# The interface between a helical minibinder and a bacterial purine nucleoside phosphorylase

## The starting interface

The starting design was an 87-residue minibinder that rested its first and third helices against purine nucleoside phosphorylase from Pseudomonadota. All structures and binding effects described here were computed predictions, not measurements.

Target sequence: MIHPDWPAPETVQALTTTRQGGTSKRPWDRLNLADHVGDDPLTVQENRRYLRRVLSLPSEPVWLRQVHGDEVVETACHIKDPGGENSSSSLMEPPQADASVSREPGRVSAVLTADCLPALFCDRSGSCVAAAHAGWRGLAAGVLERTVQVMGVAPEELLVWLGPAIGPQVFEVGDEVYAAFTEQHAQADDAFAPRPQGRWLADLYHLARIRLSSVGVSAVYGGDRCTFTEADHFYSYRRDGVTGRMATLIWLR

Starting binder sequence: QRYDSAEEFADAFYRDFAEFMAEYEGTPGFEEALRARLAFYERLLDALAGGDDEDSRDMKSIIRFYRRRTRRLLRELAEAAARSASQ

Predicted starting complex, target first:
């Protein structure tokens, strides 16, 4: 488990899982938390139960159907506690979103990744928390800015932690990705390095910092890992194709 | 000056520019170092002017990218100096 090194209030609980632990077999070995990547559903359920027990989670995380967009949901807005112990199984469709905000103790915001950027948000007073999933499409569409907007806290009061994503030394993308960011913010050019034949190395961490700065968030932490190169700790879709997902979690105690 | 591929060229310039920024950004010598780096890129482009194969075109494109970034950084320093002087 990786815990953020950030000056969050003690009531804020946050972490990213690694691939270690759990019961999944190759190619999802061993702690796969995603039920949409071809792993055995019963194994994923066992891994999720294990995670909840080991971390003493106050409820089942609100798992999202992530679509690389910019939608943000409030975990309290569901008719039933989706993924929580109190929820009815008759309405167990995860919300379609790429981020969620929790404002009450005991609600767990969660995102699933294997290279895309997970970002955790809290405010200095511990009044709310959020988790966002930012692949390059969602990042360019403004999922981080939308998360800040939905939290509704003055940006100078926010802390953001950037969890493990694919690193800038290996994240090769095309011209369409470069254009998507640099046409919105000229300074995004600094987050890219040229490769032959119209390809680029992209720094998701730097892009996230630029986007957050544009909406007044300067207290940004983390962003020093690479899911591709640290294969013993992380799943990477770019490296392995069919693979598992880490979870990045945040809740109020 | 010969590289095994445009890929190796891109890797070398990525590392070189990153090391330059780590050493000079925010130092008193940063502006002078940027001007020297701009001159270096100009000399490289002159040295590669005769090449027209795909690797040569890719290499020149990479150098032009870092030249453009270097020029922008110089403009930003000049703009920052002008703002400070008007305070």
């Amino acid at each position: 488990m990786i815990h953020p090194d950030w000056p969050a209030p003690e009531t804020v609980q946050a972490l990213t899982t690694t691939r270690q632990g759990g019961t999944s077999k190759r190619p999802w070995d061993r702690l796969n938390l995603a039920d949409h990547v071809g792993d055995d559903p019963l194994t994923v359920q066992e891994n999720r139960r294990y995670l909840r027990r080991v971390l003493s989670l106050p409820s089942e995380p609100v798992w999202l159907r992530q679509v690389h967009g910019d939608e943000v949901v409030e975990t309290a807005c569901h008719i039933k506690d989706p993924g929580g112990e109190n929820s009815s199984s008759s309405l167990m469709e995860p919300p379609q979103a790429d981020a969620s905000v929790s404002r009450e103790p005991g609600r767990v915001s969660a995102v699933l990744t294997a290279d895309c950027l997970p970002a955790l948000f809290c405010d200095r007073s511990g009044s709310c928390v959020a988790a966002a999933h930012a692949g390059w499409r969602g990042l360019a569409a403004g999922v981080l800015e939308r998360t800040v907007q939905v939290m509704g806290v003055a940006p100078e009061e926010l802390l953001v932690w950037l969890g493990p994503a694919i690193g800038p030394q290996v994240f090769e993308v095309g011209d369409e990705v470069y254009a998507a960011f640099t046409e919105q913010h000229a300074q995004a050019d600094d987050a890219f390095a040229p490769r032959p034949q119209g390809r680029w190395l992209a720094d998701l961490y730097h892009l996230a910092r630029i986007r957050l700065s544009s909406v007044g968030v300067s207290a940004v932490y983390g962003g020093d890992r690479c899911t591709f190169t640290e294969a013993d700790h992380f799943y990477s879709y770019r490296r392995d194709g069919v693979t598992g997902r880490m979870a990045t979690l945040i809740w109020l105690r | 000056q010969r590289y095994d591929s445009a890929e190796e060229f891109a890797d070398a310039f990525y590392r070189d520019f990153a090391e330059f920024m780590a050493e000079y950004e925010g130092t008193p010598g940063f502006e002078e170092a940027l001007r020297a780096r701009l001159a270096f890129y100009e000399r490289l482009l002159d040295a590669l002017a005769g090449g027209d194969d795909e690797d040569s075109r890719d290499m020149k494109s990479i150098i032009r990218f870092y030249r453009r970034r270097t020029r922008r950084l110089l403009r930003e320093l000049a703009e920052a100096a002008a703002r400070s002087a008007s305070q």

Helix 1 lay along the target's Arg195 and Pro196, while helix 3 ran from Gln197 across Pro194 to Asp189 and Asp190. Throughout, residues numbered up to 87 belong to the binder and higher numbers to the target. Each mutant was made from, and compared with, the best design so far, called the reference.

## The surroundings of Arg195 and Pro196

The first mutant changed isoleucine 63 to leucine and serine 86 to arginine, both without steady target contact. Carrying these edits, it was predicted to be a stronger binder and became the reference. Neither new residue engaged the target, so contacts did not explain the gain.

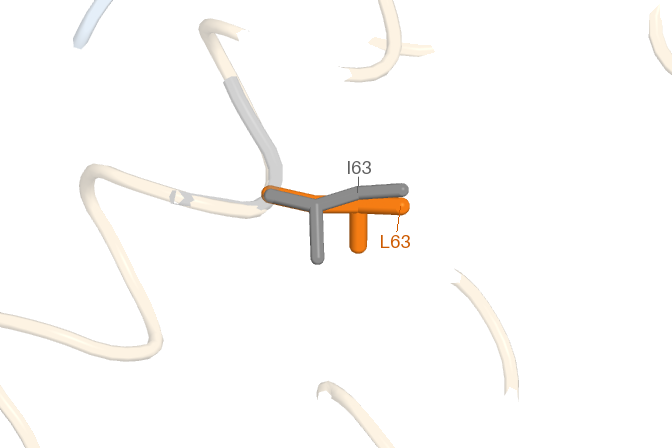
Isoleucine 63 to leucine, with old side chains gray, new ones orange and target residues blue in the close-ups, though none is near enough here. These views use one predicted model apiece and draw its polar contacts as dashes; the text counts only contacts that most of the models share.

Glutamate 7 to aspartate and aspartate 11 to tyrosine altered salt bridges to Arg195 and, for Glu7, Arg199; arginine 72 to lysine altered one to Asp190. The model indicated a much weaker interface. The binder shifted: Asp7 held Arg195 but sat near the like-charged Glu172, Tyr11 met Pro168 and Gln169, and Lys72 disengaged. Lost charge pairing and broken hydrogen bonds to Gln197 probably contributed.

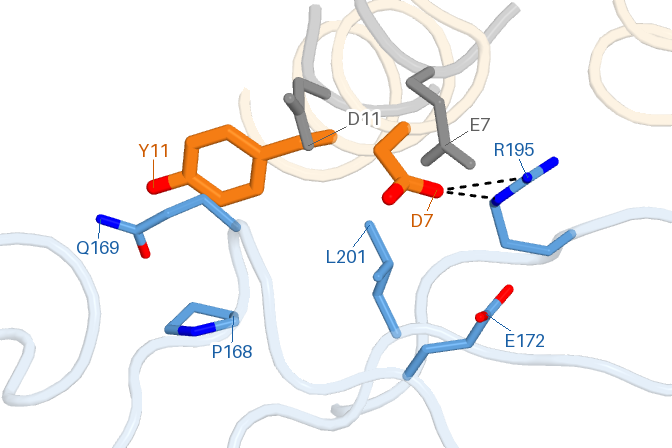
Glutamate 7 to aspartate and aspartate 11 to tyrosine near Pro168, Gln169, Glu172 and Arg195, with the old binder laid onto the new pose.

Next came alanine 10 to leucine, beside Arg195; aspartate 58 to glycine, at a hydrogen bond to the Gln197 backbone; and phenylalanine 65 to tyrosine, against Asp189, Pro194 and Trp200. Predicted affinity fell sharply, and the binder could not be placed reliably. Crowding by leucine or helix destabilization by glycine was plausible.

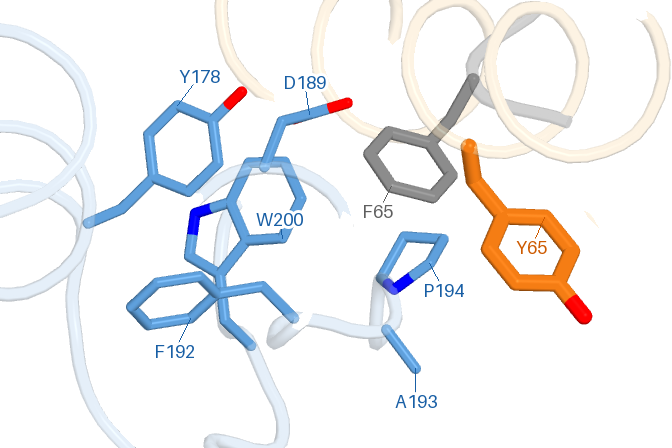
Phenylalanine 65 to tyrosine near Asp189, Pro194 and Trp200.

Alanine 6 to glutamate, against Pro196, accompanied glutamate 54 to asparagine and aspartate 58 to asparagine, both originally hydrogen-bonded to Gln197. With these edits, the modelled binder appeared to bind far less tightly. Glu6 and Asn58 kept the old contacts, but Asn54 lost Gln197. That loss, or a charge beside the nonpolar proline, may have been responsible.

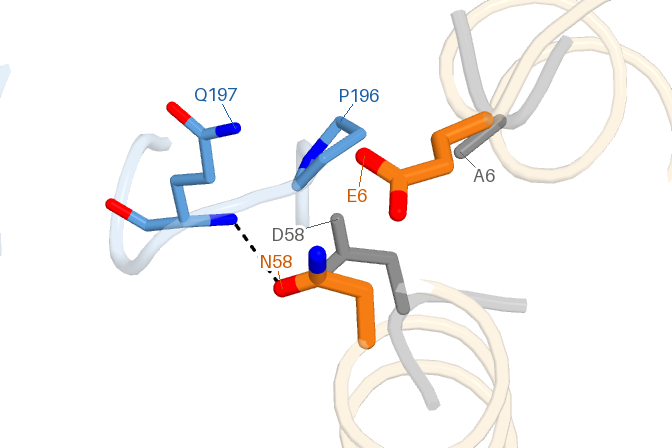
Aspartate 58 to asparagine and alanine 6 to glutamate near Pro196 and Gln197.

Alanine 6 to phenylalanine and tyrosine 66 to tryptophan enlarged residues touching Pro196 and Pro194, respectively, while glutamate 7 to aspartate shortened the partner of Arg195 and Arg199. The mutant was predicted to adhere far less well. No dependable arrangement emerged, perhaps because the larger rings could not fit against the prolines.

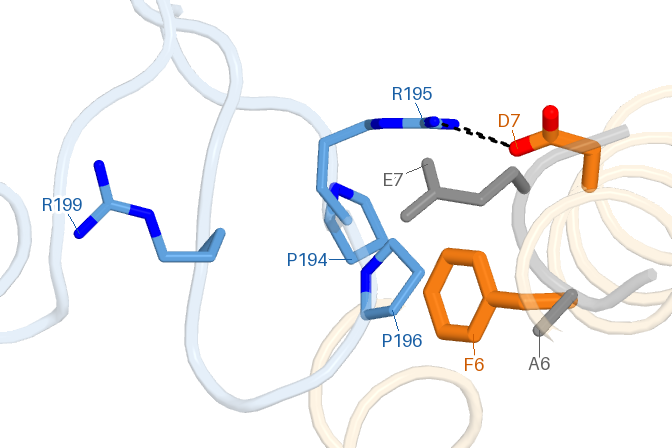
Glutamate 7 to aspartate and alanine 6 to phenylalanine near Arg195, Pro196 and Arg199.

## Asp189, Asp190 and the neighbouring strand

Alanine 6 to valine, at Pro196, was paired with arginine 69 to lysine. Arg69 had formed salt bridges with Asp189 and Asp190 and hydrogen bonds to the Asp189 and Phe192 backbone. The mutant was predicted to bind much like the reference, which was retained. Val6 still touched Pro196, and Lys69 kept the Asp190 bridge, which apparently sufficed, perhaps aided by a new Arg68 hydrogen bond to Tyr178.

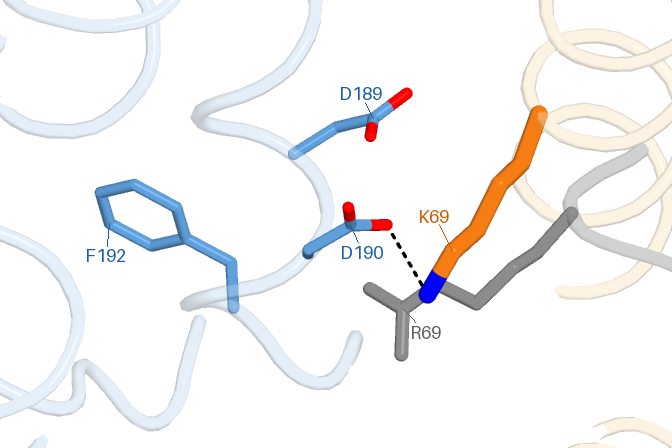
Arginine 69 to lysine near Asp189, Asp190 and Phe192.

Arginine 69 to lysine recurred with arginine 72 to methionine, so that both partners of Asp190 changed, and with aspartate 58 to glutamate at Pro196 and Gln197. In the model, the interface weakened greatly. Glu58 kept its hydrogen bond, but Met72 disengaged and Lys69 bonded only to the Asp190 backbone. Leaving Asp190 without a salt bridge was a likely cost.

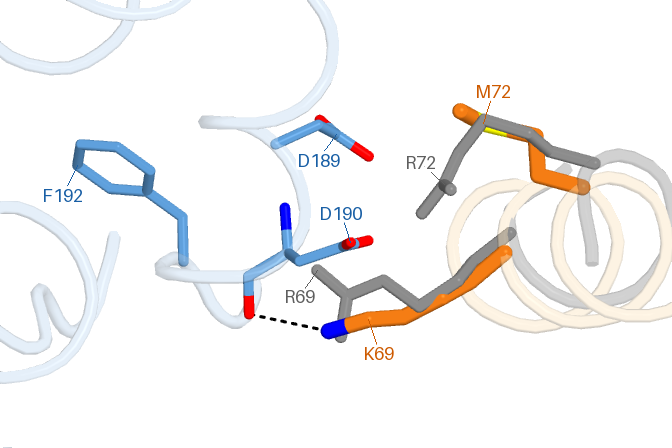
Arginine 69 to lysine and arginine 72 to methionine near Asp189, Asp190 and Phe192.

Alanine 6 to serine, at Pro196, was then combined with arginine 69 to lysine, at the aspartate pair. Predicted affinity was essentially unchanged, and the reference stood. Ser6 touched Pro196 and Lys69 bridged to Asp190, again suggesting that a compact residue and a positive charge sufficed at these positions.

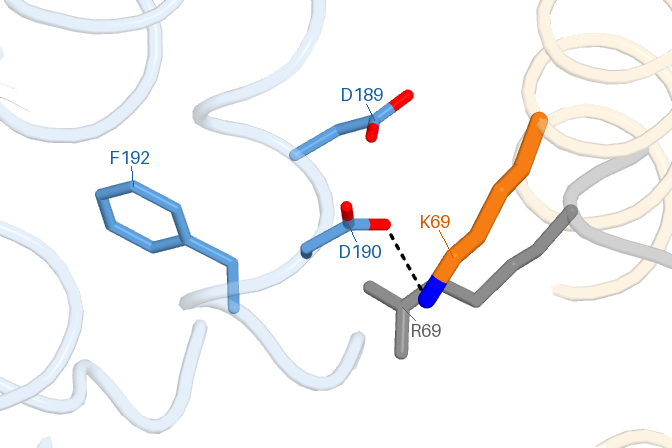
Arginine 69 to lysine beside Asp189, Asp190 and Phe192.

Aspartate 58 to glutamate, at Pro196 and Gln197, accompanied isoleucine 62 to leucine and tyrosine 66 to histidine, both over Pro194. Binding appeared far looser in the prediction, and the binder's position was uncertain. Reshaping the nonpolar cover of Pro194 may have spoiled the fit, although Glu58 had also appeared in an earlier large loss.

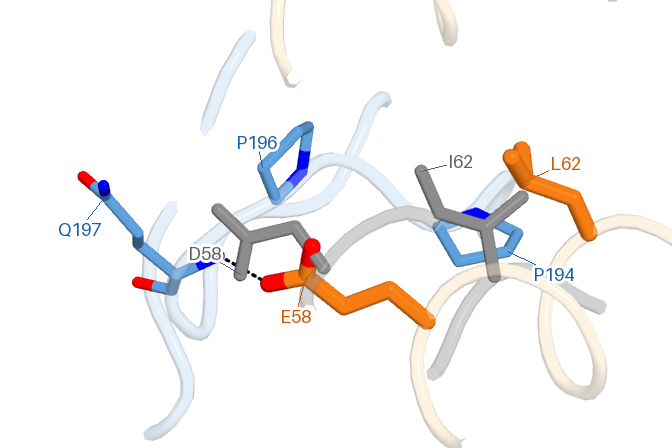
Aspartate 58 to glutamate and isoleucine 62 to leucine near Pro194, Pro196 and Gln197.

## The flanks and centre of the binding face

Phenylalanine 13 to leucine, alanine 18 to asparagine and aspartate 46 to glutamate changed residues with no lasting target contact. The mutant was predicted to adhere better and became the reference. The new residues also stayed clear, but Ile62 now reached Pro196, possibly through an adjustment of the helices.

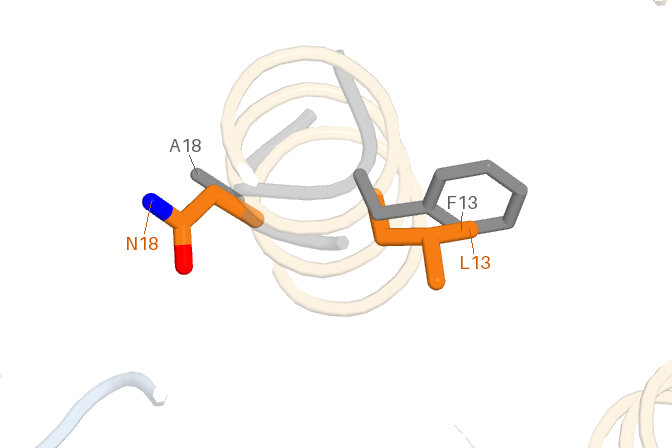
Phenylalanine 13 to leucine and alanine 18 to asparagine, with no target residue near enough to draw.

Glutamate 54 to tyrosine changed a partner of Gln197, while arginine 69 to lysine and arginine 72 to asparagine changed those of Asp190. This mutant was a weaker binder by prediction. Tyr54 and Asn72 disengaged, and Lys69 held only the Asp190 backbone. Asp190 again lacked a salt bridge and now lay near Glu76, a probable repulsion.

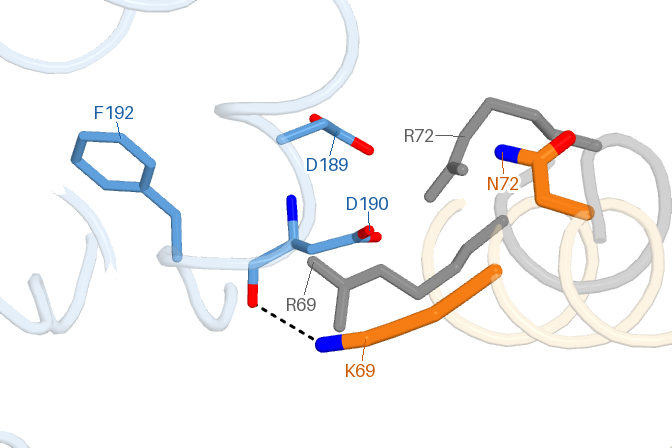
Arginine 69 to lysine and arginine 72 to asparagine near Asp189, Asp190 and Phe192.

Aspartate 11 to threonine, at Arg195, came with glutamate 25 to glutamine, in a loop off the interface, and phenylalanine 65 to histidine, against Asp189, Pro194 and Trp200. The modelled interface stayed about as strong, leaving the reference in place. Thr11 hydrogen-bonded to Arg195, and His65 kept the ring's contacts while bonding to the Phe192 backbone. Arg69 lost its bonds to Asp189 and Phe192, but Arg68 and Arg72 bridged to Asp189, apparently compensating.

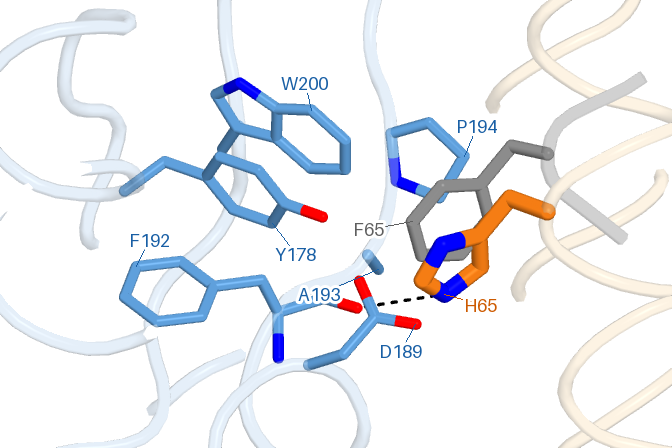
Phenylalanine 65 to histidine near Asp189, Phe192, Pro194 and Trp200.

Aspartate 58 to leucine, at Gln197, was combined with isoleucine 62 to leucine, over both prolines, and arginine 72 to tyrosine, at Asp190. A large loss of affinity was predicted. The binder sat differently, with Leu58 disengaged, Leu62 on Ala193 and Pro194, and Tyr72 against Arg209. Removing polar anchors at both ends of the helix probably let it move.

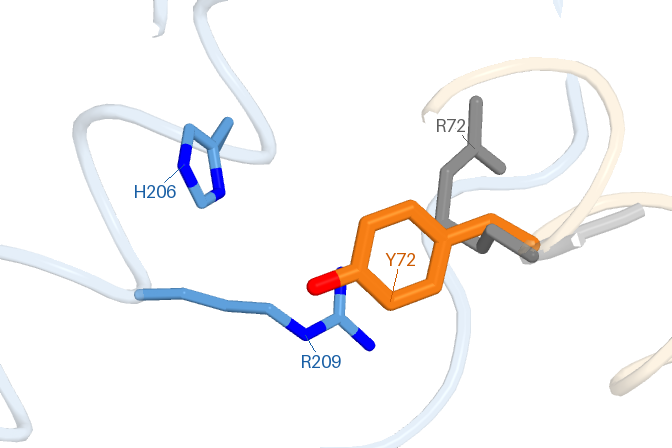
Arginine 72 to tyrosine near His206 and Arg209, with the old binder laid onto the new pose.

Isoleucine 62 to tyrosine, phenylalanine 65 to valine and tyrosine 66 to lysine replaced the cluster around Pro194. With these edits, modelled binding was far less tight, and no trustworthy placement was found. Added bulk, a lost ring and a new charge could each have disrupted this nonpolar patch.

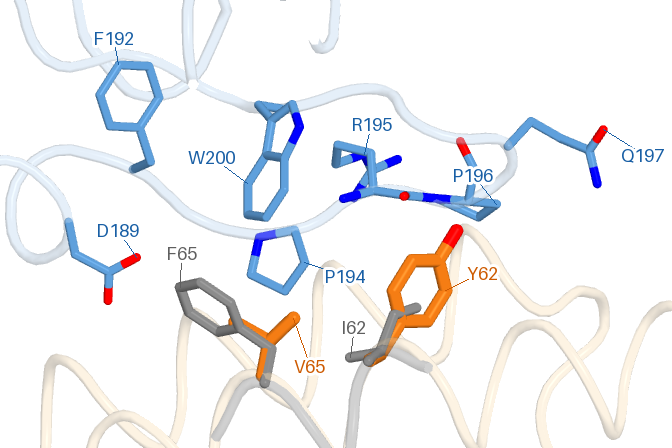
Phenylalanine 65 to valine and isoleucine 62 to tyrosine near Pro194, Pro196 and Trp200, with the mutant laid onto the earlier pose.

Alanine 10 to valine, beside Arg195, accompanied tyrosine 14 to aspartate, whose ring had touched Gln169, Ala193 and Leu201. The mutant was expected to adhere far more poorly, and its placement was unresolved. Aspartate could hardly replace the ring's nonpolar surface, and valine may have crowded Arg195, as suspected for leucine.

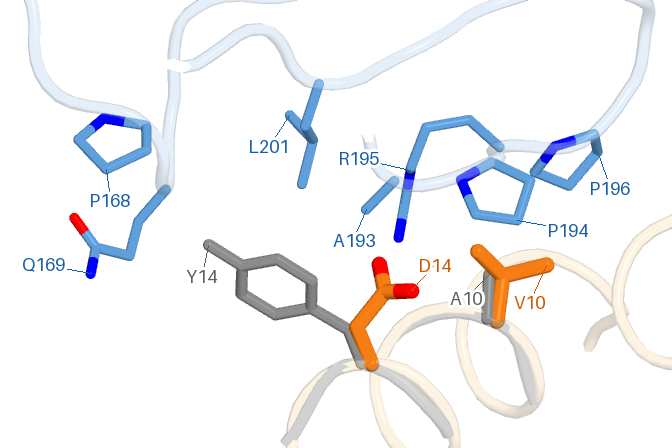
Tyrosine 14 to aspartate and alanine 10 to valine near Gln169, Ala193, Arg195 and Leu201, with the mutant laid onto the earlier pose.

Phenylalanine 20 to leucine, alanine 36 to glutamate and phenylalanine 40 to valine involved no steady target contacts. The mutant was predicted to be a stronger binder and became the reference. No new contact accounted for this; a change in packing within the binder was one possibility.

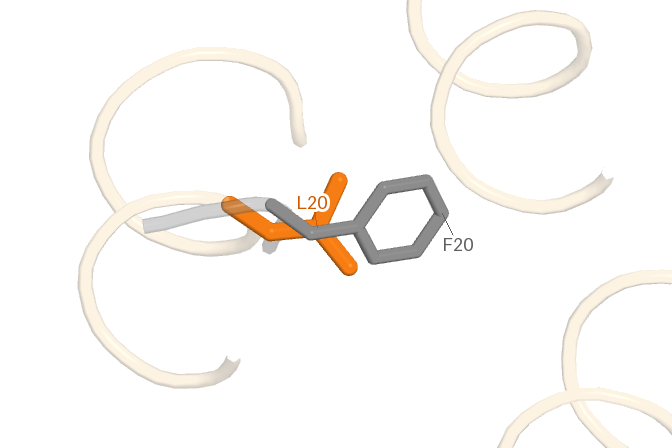
Phenylalanine 20 to leucine, with no target residue near enough to draw.

Aspartate 11 to tyrosine, glutamate 54 to threonine and arginine 69 to asparagine altered the partners of Arg195, Gln197 and the aspartate pair, respectively. The model indicated a severely weakened interface. Tyr11 lay against Arg195 without a salt bridge, while Thr54 only grazed Gln197 and Asn69 scarcely reached Asp189. The combined loss of polar bonds was the likely cause.

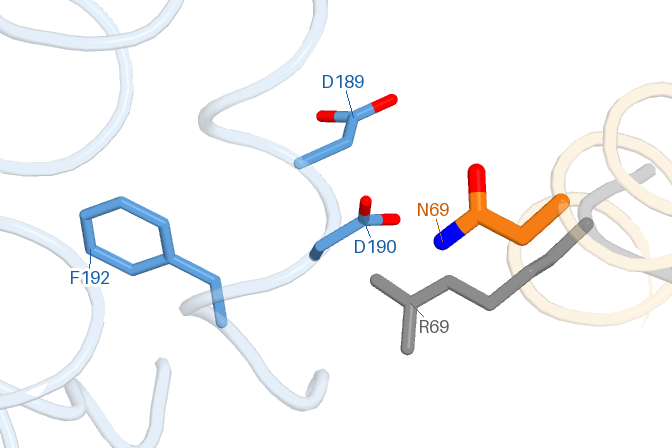
Arginine 69 to asparagine near Asp189, Asp190 and Phe192.

## The interface as a whole

The best design carried Leu13, Asn18, Leu20, Glu36, Val40, Glu46, Leu63 and Arg86. It was predicted to bind far better than the start, through a confidently modelled interface.

Final binder sequence: QRYDSAEEFADALYRDFNELMAEYEGTPGFEEALRERLAVYERLLEALAGGDDEDSRDMKSILRFYRRRTRRLLRELAEAAARSARQ

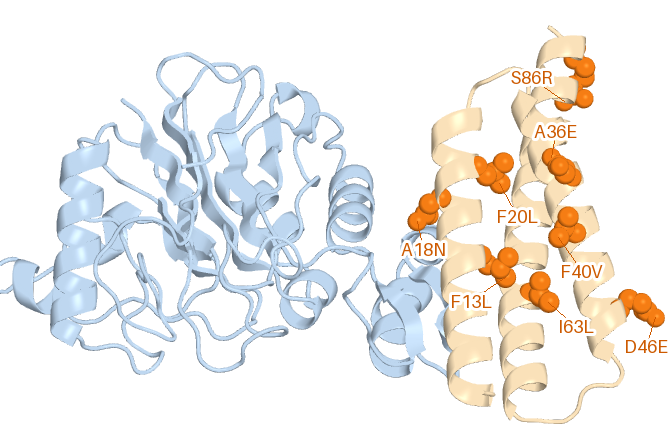
The final complex, with the target pale blue, the binder pale orange and side chains differing from the start as orange spheres.

Every retained edit lay outside the contact surface, and because edits came in groups, none could be credited alone. The predictions favoured keeping Ile62, Phe65 and Tyr66 around the target's Pro194, with histidine tolerated at 65, and Tyr14 against Gln169, Ala193 and Leu201. They favoured alanine at 10 and a compact, uncharged residue at 6, facing Pro196.

Around this centre, the predictions favoured Glu7 and aspartate or threonine at 11 for Arg195, and Glu54 and Asp58 for Gln197. The aspartate pair was best met by arginine at 72 and arginine or lysine at 69. They disfavoured combinations that put bulky residues at 6, 10 or 11, reshaped the cover of Pro194, broke the bonds to Gln197 or left Asp190 without a positive partner.